# Fitting a nanobody to a CUB domain-containing protein

Let's begin with a tryptophan, set in a loop of a CUB domain-containing protein from the Onchocercidae. It offers a binder a broad ring to lie against and a ring NH for hydrogen bonding.

Here is our target: MNISGTPKCGGELWANKDYQTIESNDLNGNIHCVWRIRSEARVLIYVDELQLPCKETCTSYLELKFKEDMIPTGSRHCCGPPNVWIASEKDTIIIIYSTNTLIDGSGIWRFKLRYVLCKF

And here is the starting nanobody: QVQLVESGGGLVQAGGSLRLSCAASGRISRDFSIGWFRQAPGKERESVAAILLGAPVTHYADSVKGRFTISRDNSKNTVYLQMNSLKPEDTAVYYCAALDEPRSFELEDFQYWGQGTQVTVSS

The predicted pose of the binder on its target:
């Protein structure tokens, strides 16, 4: 049961012609949130903000799964945003936000992305 | 405000090639989509090809797949349409169009249009 003032994360989302956003808001601590963005066609996303520990191997990350096969690990990003538009191969993108304060310590960790329907 | 200027049209024999250029100026960014459209006499304007400026995403109409290639030169905000193996049915006025969002390539969504360049393919 969610108590007032406790943010929820993750869920099922639908892309349409209007831009919509996902953002970390005030999530802190050990976080593992999964969003599934679906649409009638392809989904486009752009990571507007990303601030996570800069490490050779991302221990806290924003993972983007945009290929048809969702079983392999997707593209993992830390440090700063990838500065590129990403398009799904089919009608779905999975976004995973994972932070680990045991390994990375505490800090101001955040992301913000926008998504929209891409219909050719 | 965005302005688009097409060039590279002309008369060519069937089987030949042309390269169209779309020079974009004004407030243009990686968020833009650029498309080529064409209109033959007595026909409705139709999409030919499109490219997102901020992602490796292109689209082609079935009638031109394998013959036409859309590409870009970021240094000059220029988009090209390489047209190979041209056929008489490719004869049309070709228009460059822009949309300040990296999404749908539908004709009705495009906000900025060039004046057009004539392509004529003789048999």
């Amino acid at each position: 049961m969610n108590i007032s003032g406790t943010p929820k994360c993750g869920g099922e989302l639908w892309a349409n012609k209007d831009y919509q956003t996902i953002e970390s808001n005030d999530l802190n601590g050990n976080i593992h949130c999964v969003w599934r963005i679906r649409s009638e066609a392809r989904v486009l996303i752009y990571v507007d903000e990303l601030q996570l520990p800069c490490k050779e191997t991302c221990t806290s990350y924003l993972e983007l799964k945009f290929k048809e096969d969702m079983i392999p690990t997707g593209s993992r990003h830390c440090c700063g945003p990838p500065n590129v538009w990403i398009a799904s191969e089919k009608d779905t993108i999975i976004i995973i936000y994972s932070t680990n304060t045991l390994i990375d310590g505490s800090g101001i960790w955040r992301f913000k992305l926008r998504y929209v329907l891409c219909k050719f | 405000q965005v302005q688009l200027v097409e060039s590279g049209g002309g008369l060519v024999q069937a089987g030949g090639s042309l390269r169209l250029s779309c020079a974009a100026s004004g407030r243009i960014s990686r968020d833009f989509s650029i498309g080529w459209f064409r209109q033959a006499p007595g026909k409705e304007r139709e999409s030919v090809a499109a490219i997102l400026l901020g992602a490796p995403v292109t689209h082609y109409a079935d009638s031109v797949k394998g013959r036409f290639t859309i590409s870009r030169d970021n240094s000059k905000n220029t988009v090209y349409l390489q047209m190979n193996s041209l056929k008489p049915e490719d004869t049309a006025v070709y228009y460059c169009a822009a949309l300040d969002e990296p999404r749908s390539f539908e004709l009705e969504d495009f906000q900025y249009w060039g004046q057009g360049t004539q392509v004529t393919v003789s048999s």

Every structure and binding effect we discuss is computed, not measured. Numbering runs sequentially along each chain, without an antibody scheme.

That tryptophan is the target's Trp85. At the outset, the nanobody's Asp31 hydrogen-bonds to it and Ala55 and Pro102 rest against it, while Val57, His59 and Phe105 gather around the target's Phe120. All mutations are in the nanobody.

## CDR2, CDR3 and the target's tail

We start with isoleucine in place of Leu52 and glycine in place of Arg103; predicted binding is enhanced. Ile52 keeps the contact with target Leu44 and adds Phe120. Position 103 gives up the target's Lys17 backbone and Val116, and instead makes backbone-to-backbone hydrogen bonds with Lys119 and Phe120. Glycine may let the chains draw closer, though either mutation could supply the gain. Both enter the current lead.

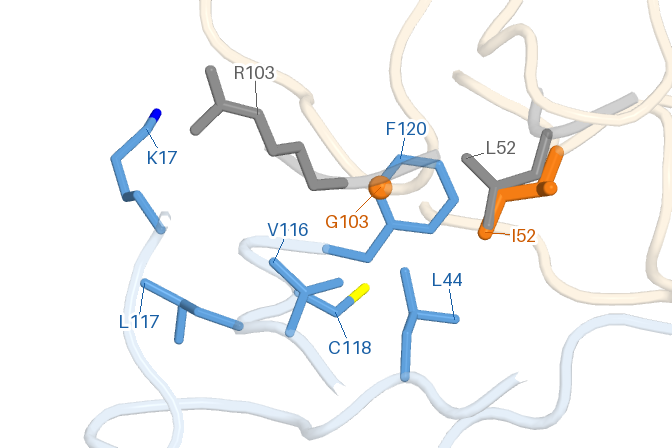
Isoleucine in place of Leu52 and glycine in place of Arg103, with old side chains gray, new ones orange, and target residues, including Leu44 and Phe120, blue. Here and below, any dashes link polar atoms that lie close in one sampled model; some don't hold up in repeat predictions, and the text doesn't count them.

With proline in place of Ile52 and tyrosine in place of Gly103, the design is predicted to perform worse than the current lead. No reliable binding arrangement emerges, so we have no new contacts to explain why.

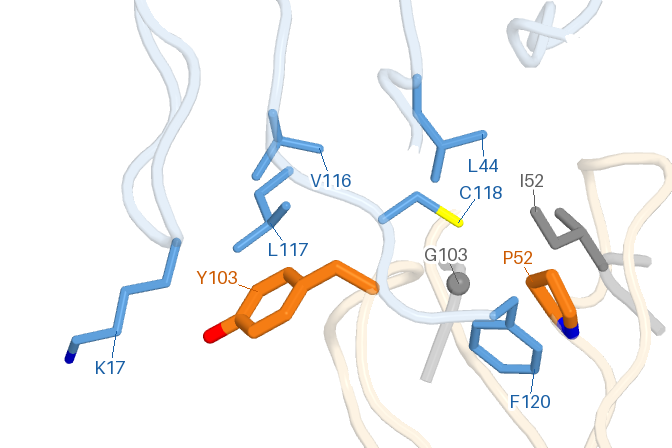
Proline in place of Ile52 and tyrosine in place of Gly103, with target Lys17, Leu44 and Phe120.

Our calculations indicate that phenylalanine in place of Ile52, with isoleucine in place of His59, is roughly neutral toward complex formation. Phe52 holds target Leu44 but trades Phe120 for Trp85, while Ile59 meets target Phe120 as histidine does. Gly103 loses its bond to that residue. One nonpolar contact seems to replace another, and we keep the current lead.

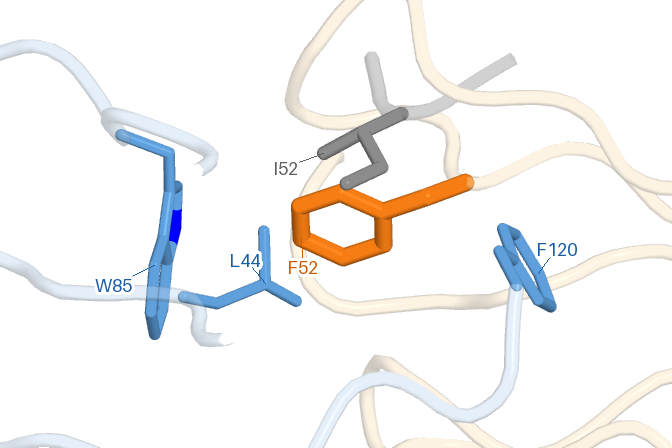
Phenylalanine in place of Ile52, with target Leu44, Trp85 and Phe120.

Now take glycine in place of Ser104 and tyrosine in place of Phe105; modelled binding is preserved. Position 104 only grazes target Phe120 either way. Tyr105 lies more fully against that ring than phenylalanine does, without evident benefit, and neither mutation is kept.

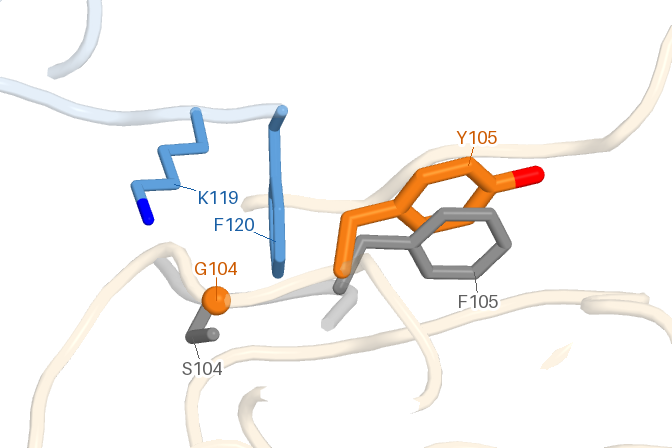
Glycine in place of Ser104 and tyrosine in place of Phe105, with target Lys119 and Phe120.

The form with glycine in place of Asp31 and asparagine in place of Gly103 fares worse than the current lead in the prediction. The old residues hydrogen-bond to the target's Trp85 and tail, respectively. Both attachments may suffer, but the new complex is too uncertain to tell us.

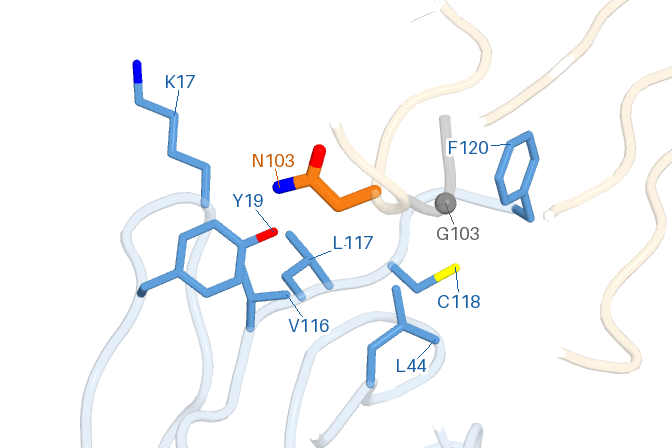
Asparagine in place of Gly103, with target residues including Lys17, Tyr19 and Phe120.

## The tryptophan loop and its surroundings

Asparagine in place of Gly54, with glycine in place of Ala55, is calculated to favor complex formation. Asn54 retains the backbone bond to target Trp85, and also lies against Val84 and hydrogen-bonds to the backbone of Asn83. Gly55 gives up most of alanine's contact with target Trp85, and Gly103 loses its bond to target Phe120. A short amide suits exposed backbone, which plausibly outweighs those losses. We carry both mutations forward.

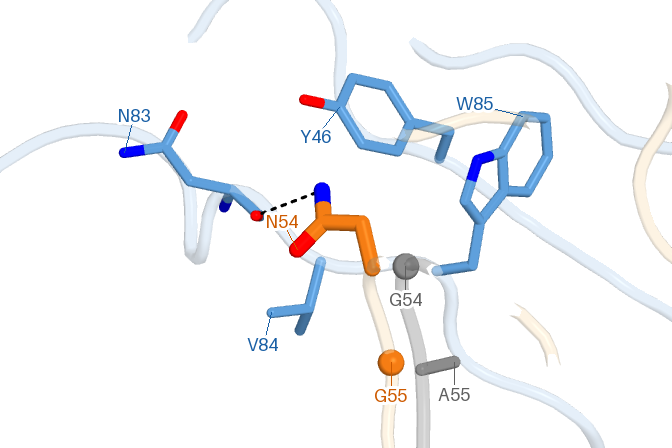
Asparagine in place of Gly54 and glycine in place of Ala55, with target Asn83, Val84 and Trp85.

Next come leucine in place of Gly103 and aspartate in place of Phe105; predicted binding is diminished. Leu103 contacts target Cys118 and Phe120 but loses the backbone bond to Lys119. Asp105 sets a charge against target Phe120, probably a poor substitute for a ring. Glu101 gains a salt bridge to target Lys119, but Ile52 and Val57 shed nonpolar contacts.

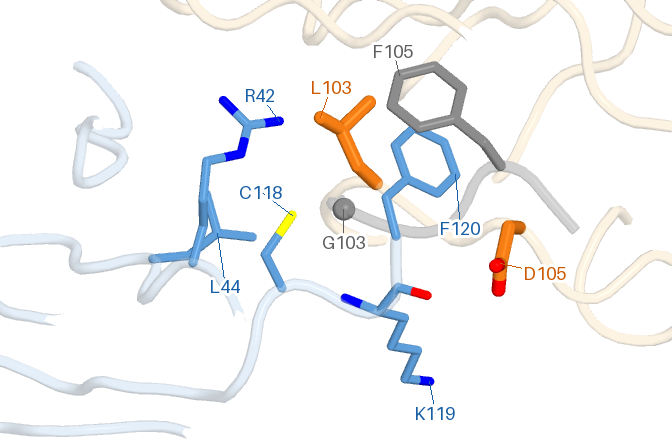
Leucine in place of Gly103 and aspartate in place of Phe105, with target Cys118, Lys119 and Phe120.

With leucine in place of Ile52 and arginine in place of Asn54, the design is expected to perform far worse than the current lead. Leu52 keeps target Leu44 and Trp85 but loses Phe120. Arg54 retains only the backbone bond to target Trp85, releasing Asn83 and Val84. Arginine may be too long here, although we cannot separate the two effects.

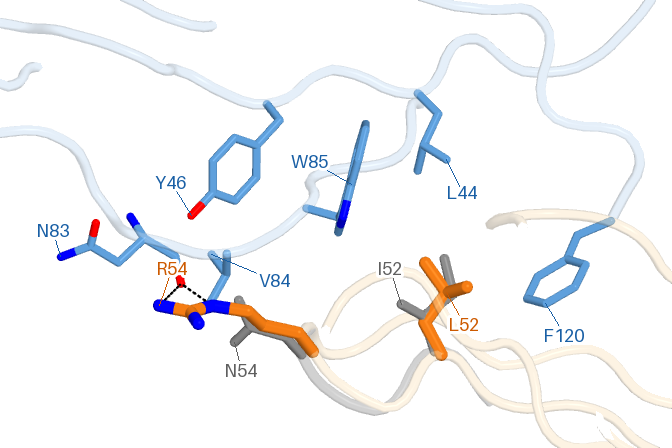
Leucine in place of Ile52 and arginine in place of Asn54, with target Leu44, Asn83, Val84 and Trp85.

Our calculations indicate that phenylalanine in place of Arg30 and isoleucine in place of Asp31 disfavor complex formation. Arg30 only brushes the target, but Asp31 hydrogen-bonds to its Trp85, which isoleucine's side chain cannot do. Neither newcomer finds a lasting contact, and new packing by the nanobody's Phe32 and CDR3 comes with losses elsewhere.

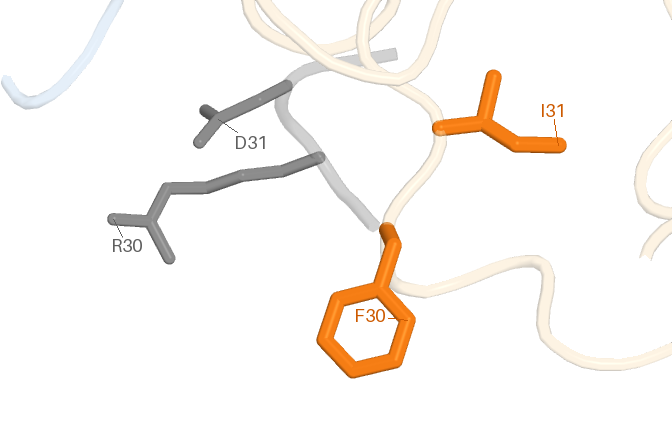
Phenylalanine in place of Arg30 and isoleucine in place of Asp31, with the old binder overlaid on the new pose.

Consider aspartate in place of Gly55 and leucine in place of Ser104; computed binding is diminished. Two glancing contacts become fuller ones, Asp55 with target Val84 and Trp85, and Leu104 with target Lys17. But the nanobody shifts, and Asn54 lets go of target Asn83 and Val84. The added bulk may displace better interactions than it creates.

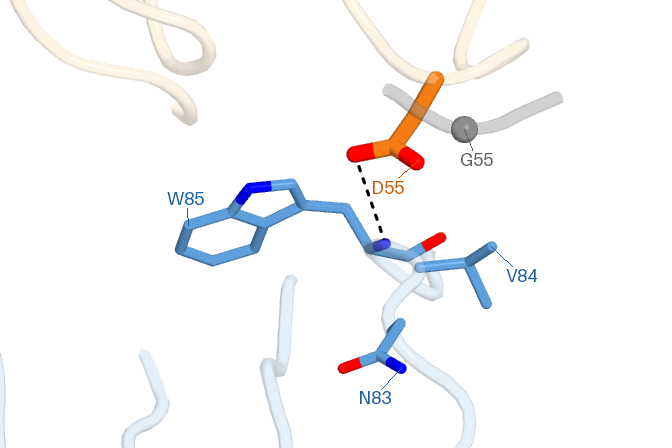
Aspartate in place of Gly55, with target Asn83, Val84 and Trp85.

The form with lysine in place of Arg30 and alanine in place of Val57 is predicted to outperform the current lead. Lys30 settles against target Tyr46, which arginine only skims. Ala57 leaves target Ala87 but keeps Phe120, to which Gly103 regains its backbone bond. Perhaps the smaller side chain gives the tail room. Both mutations stay.

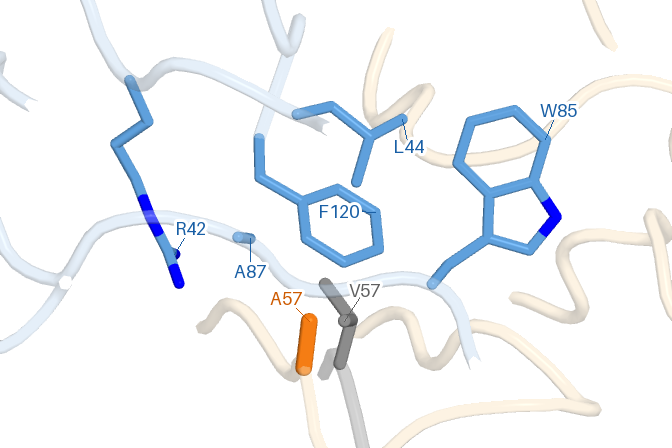
Alanine in place of Val57, with target residues including Ala87 and Phe120.

## CDR3 and its flanks

Glutamine in place of Leu99 and glutamate in place of Leu107 favor complex formation in our calculations. Neither position holds the target, before or after, so the effect is presumably indirect. The nanobody repositions: Ser47 meets target Phe120, His59 hydrogen-bonds to target Arg42, and Glu101 lies against target Tyr19. Ile52 and Ala57 leave target Phe120. This becomes the current lead.

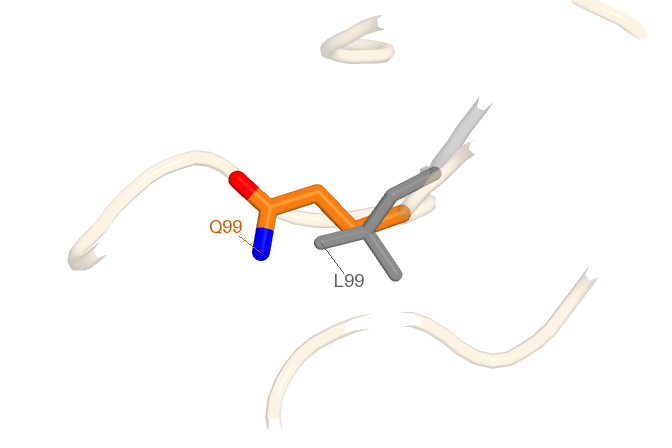
Glutamine in place of Leu99, with no target residue near enough to show.

Now try methionine in place of Phe32 and tryptophan in place of Glu101; predicted binding is sharply diminished. Position 32 has no stable target contact either way. Position 101 moves from target Tyr19 to Lys17 and Val116, and the nanobody shifts. Asp31 gains a salt bridge to target Arg114, but the Ser47 contact and His59 hydrogen bond disappear.

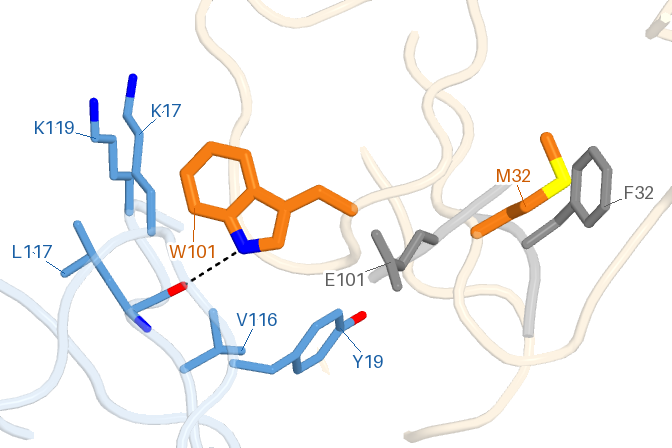
Methionine in place of Phe32 and tryptophan in place of Glu101, with target Lys17, Tyr19 and Val116.

With alanine in place of Ser33 and tryptophan in place of Glu101, the modelled design performs far worse than the current lead. Neither residue at 33 engages the target steadily, while position 101 exchanges target Tyr19 for Trp85. Bringing two large rings together apparently guarantees nothing.

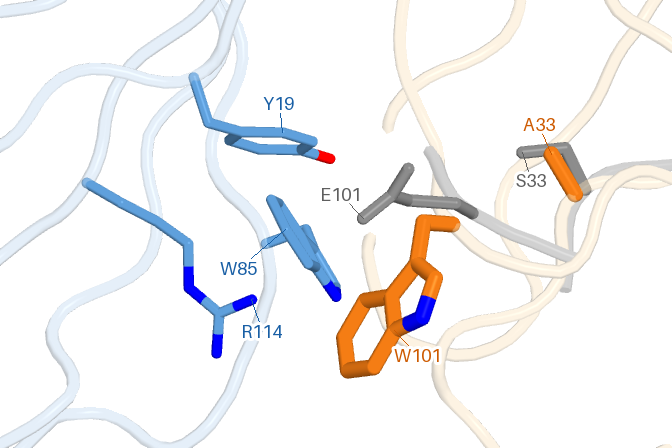
Alanine in place of Ser33 and tryptophan in place of Glu101, with target Tyr19, Trp85 and Arg114.

Our calculations indicate that glutamate in place of Asp100, with tryptophan in place of Glu101, strongly disfavors complex formation. Position 100 still lacks a lasting contact, and Trp101 keeps target Tyr19. Ser104 loses its bond to the backbone of target Leu117, but the contacts hardly explain so large a drop. Tryptophan is common to these three designs, so we suspect its bulk or the lost charge, though it is never tested alone.

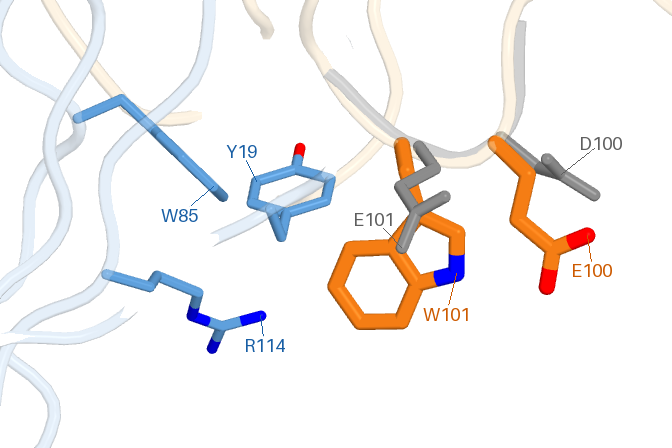
Glutamate in place of Asp100 and tryptophan in place of Glu101, with target Tyr19, Trp85 and Arg114.

## The whole interface

The best design carries Lys30, Ile52, Asn54, Gly55, Ala57, Gln99, Gly103 and Glu107. It is predicted to bind far better than the start, with a confidently modelled interface.

Here is its sequence: QVQLVESGGGLVQAGGSLRLSCAASGRISKDFSIGWFRQAPGKERESVAAIILNGPATHYADSVKGRFTISRDNSKNTVYLQMNSLKPEDTAVYYCAAQDEPGSFEEEDFQYWGQGTQVTVSS

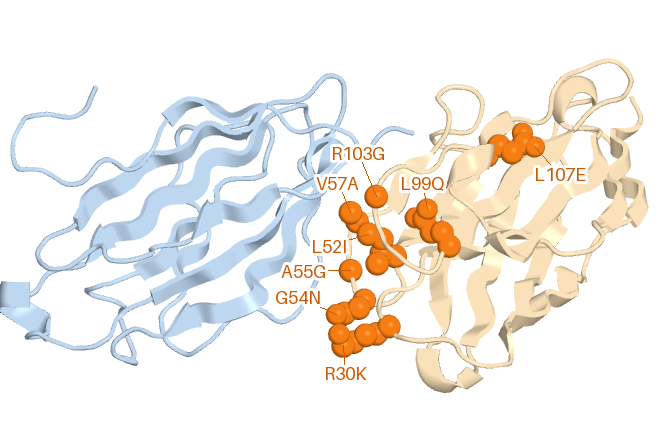
The whole final complex, with the target pale blue, the nanobody pale orange, and side chains that differ from the start as orange spheres.

So what does this target want? Around its Trp85, the predictions favor a hydrogen-bonding Asp31, a nonpolar residue at 52 that also reaches target Leu44, and a short amide at 54 beside a small Gly55. Pro102 links the target's Trp85 and Tyr19.

Along the tail, they favor enclosing target Phe120 with the nanobody's Ser47, Ala50, His59 and an aromatic ring at 105. Ser104 and Phe105 hydrogen-bond to the tail's backbone, His59 bonds to target Arg42, and acidic Glu106 pairs with target Lys17.

The favored designs keep 57 and 103 small, and the best makes 99 and 107 polar. The predictions argue against tryptophan at 101, arginine at 54, aspartate at 55 or 105, and giving up Asp31. Because the mutations come in pairs, take each preference as an inference.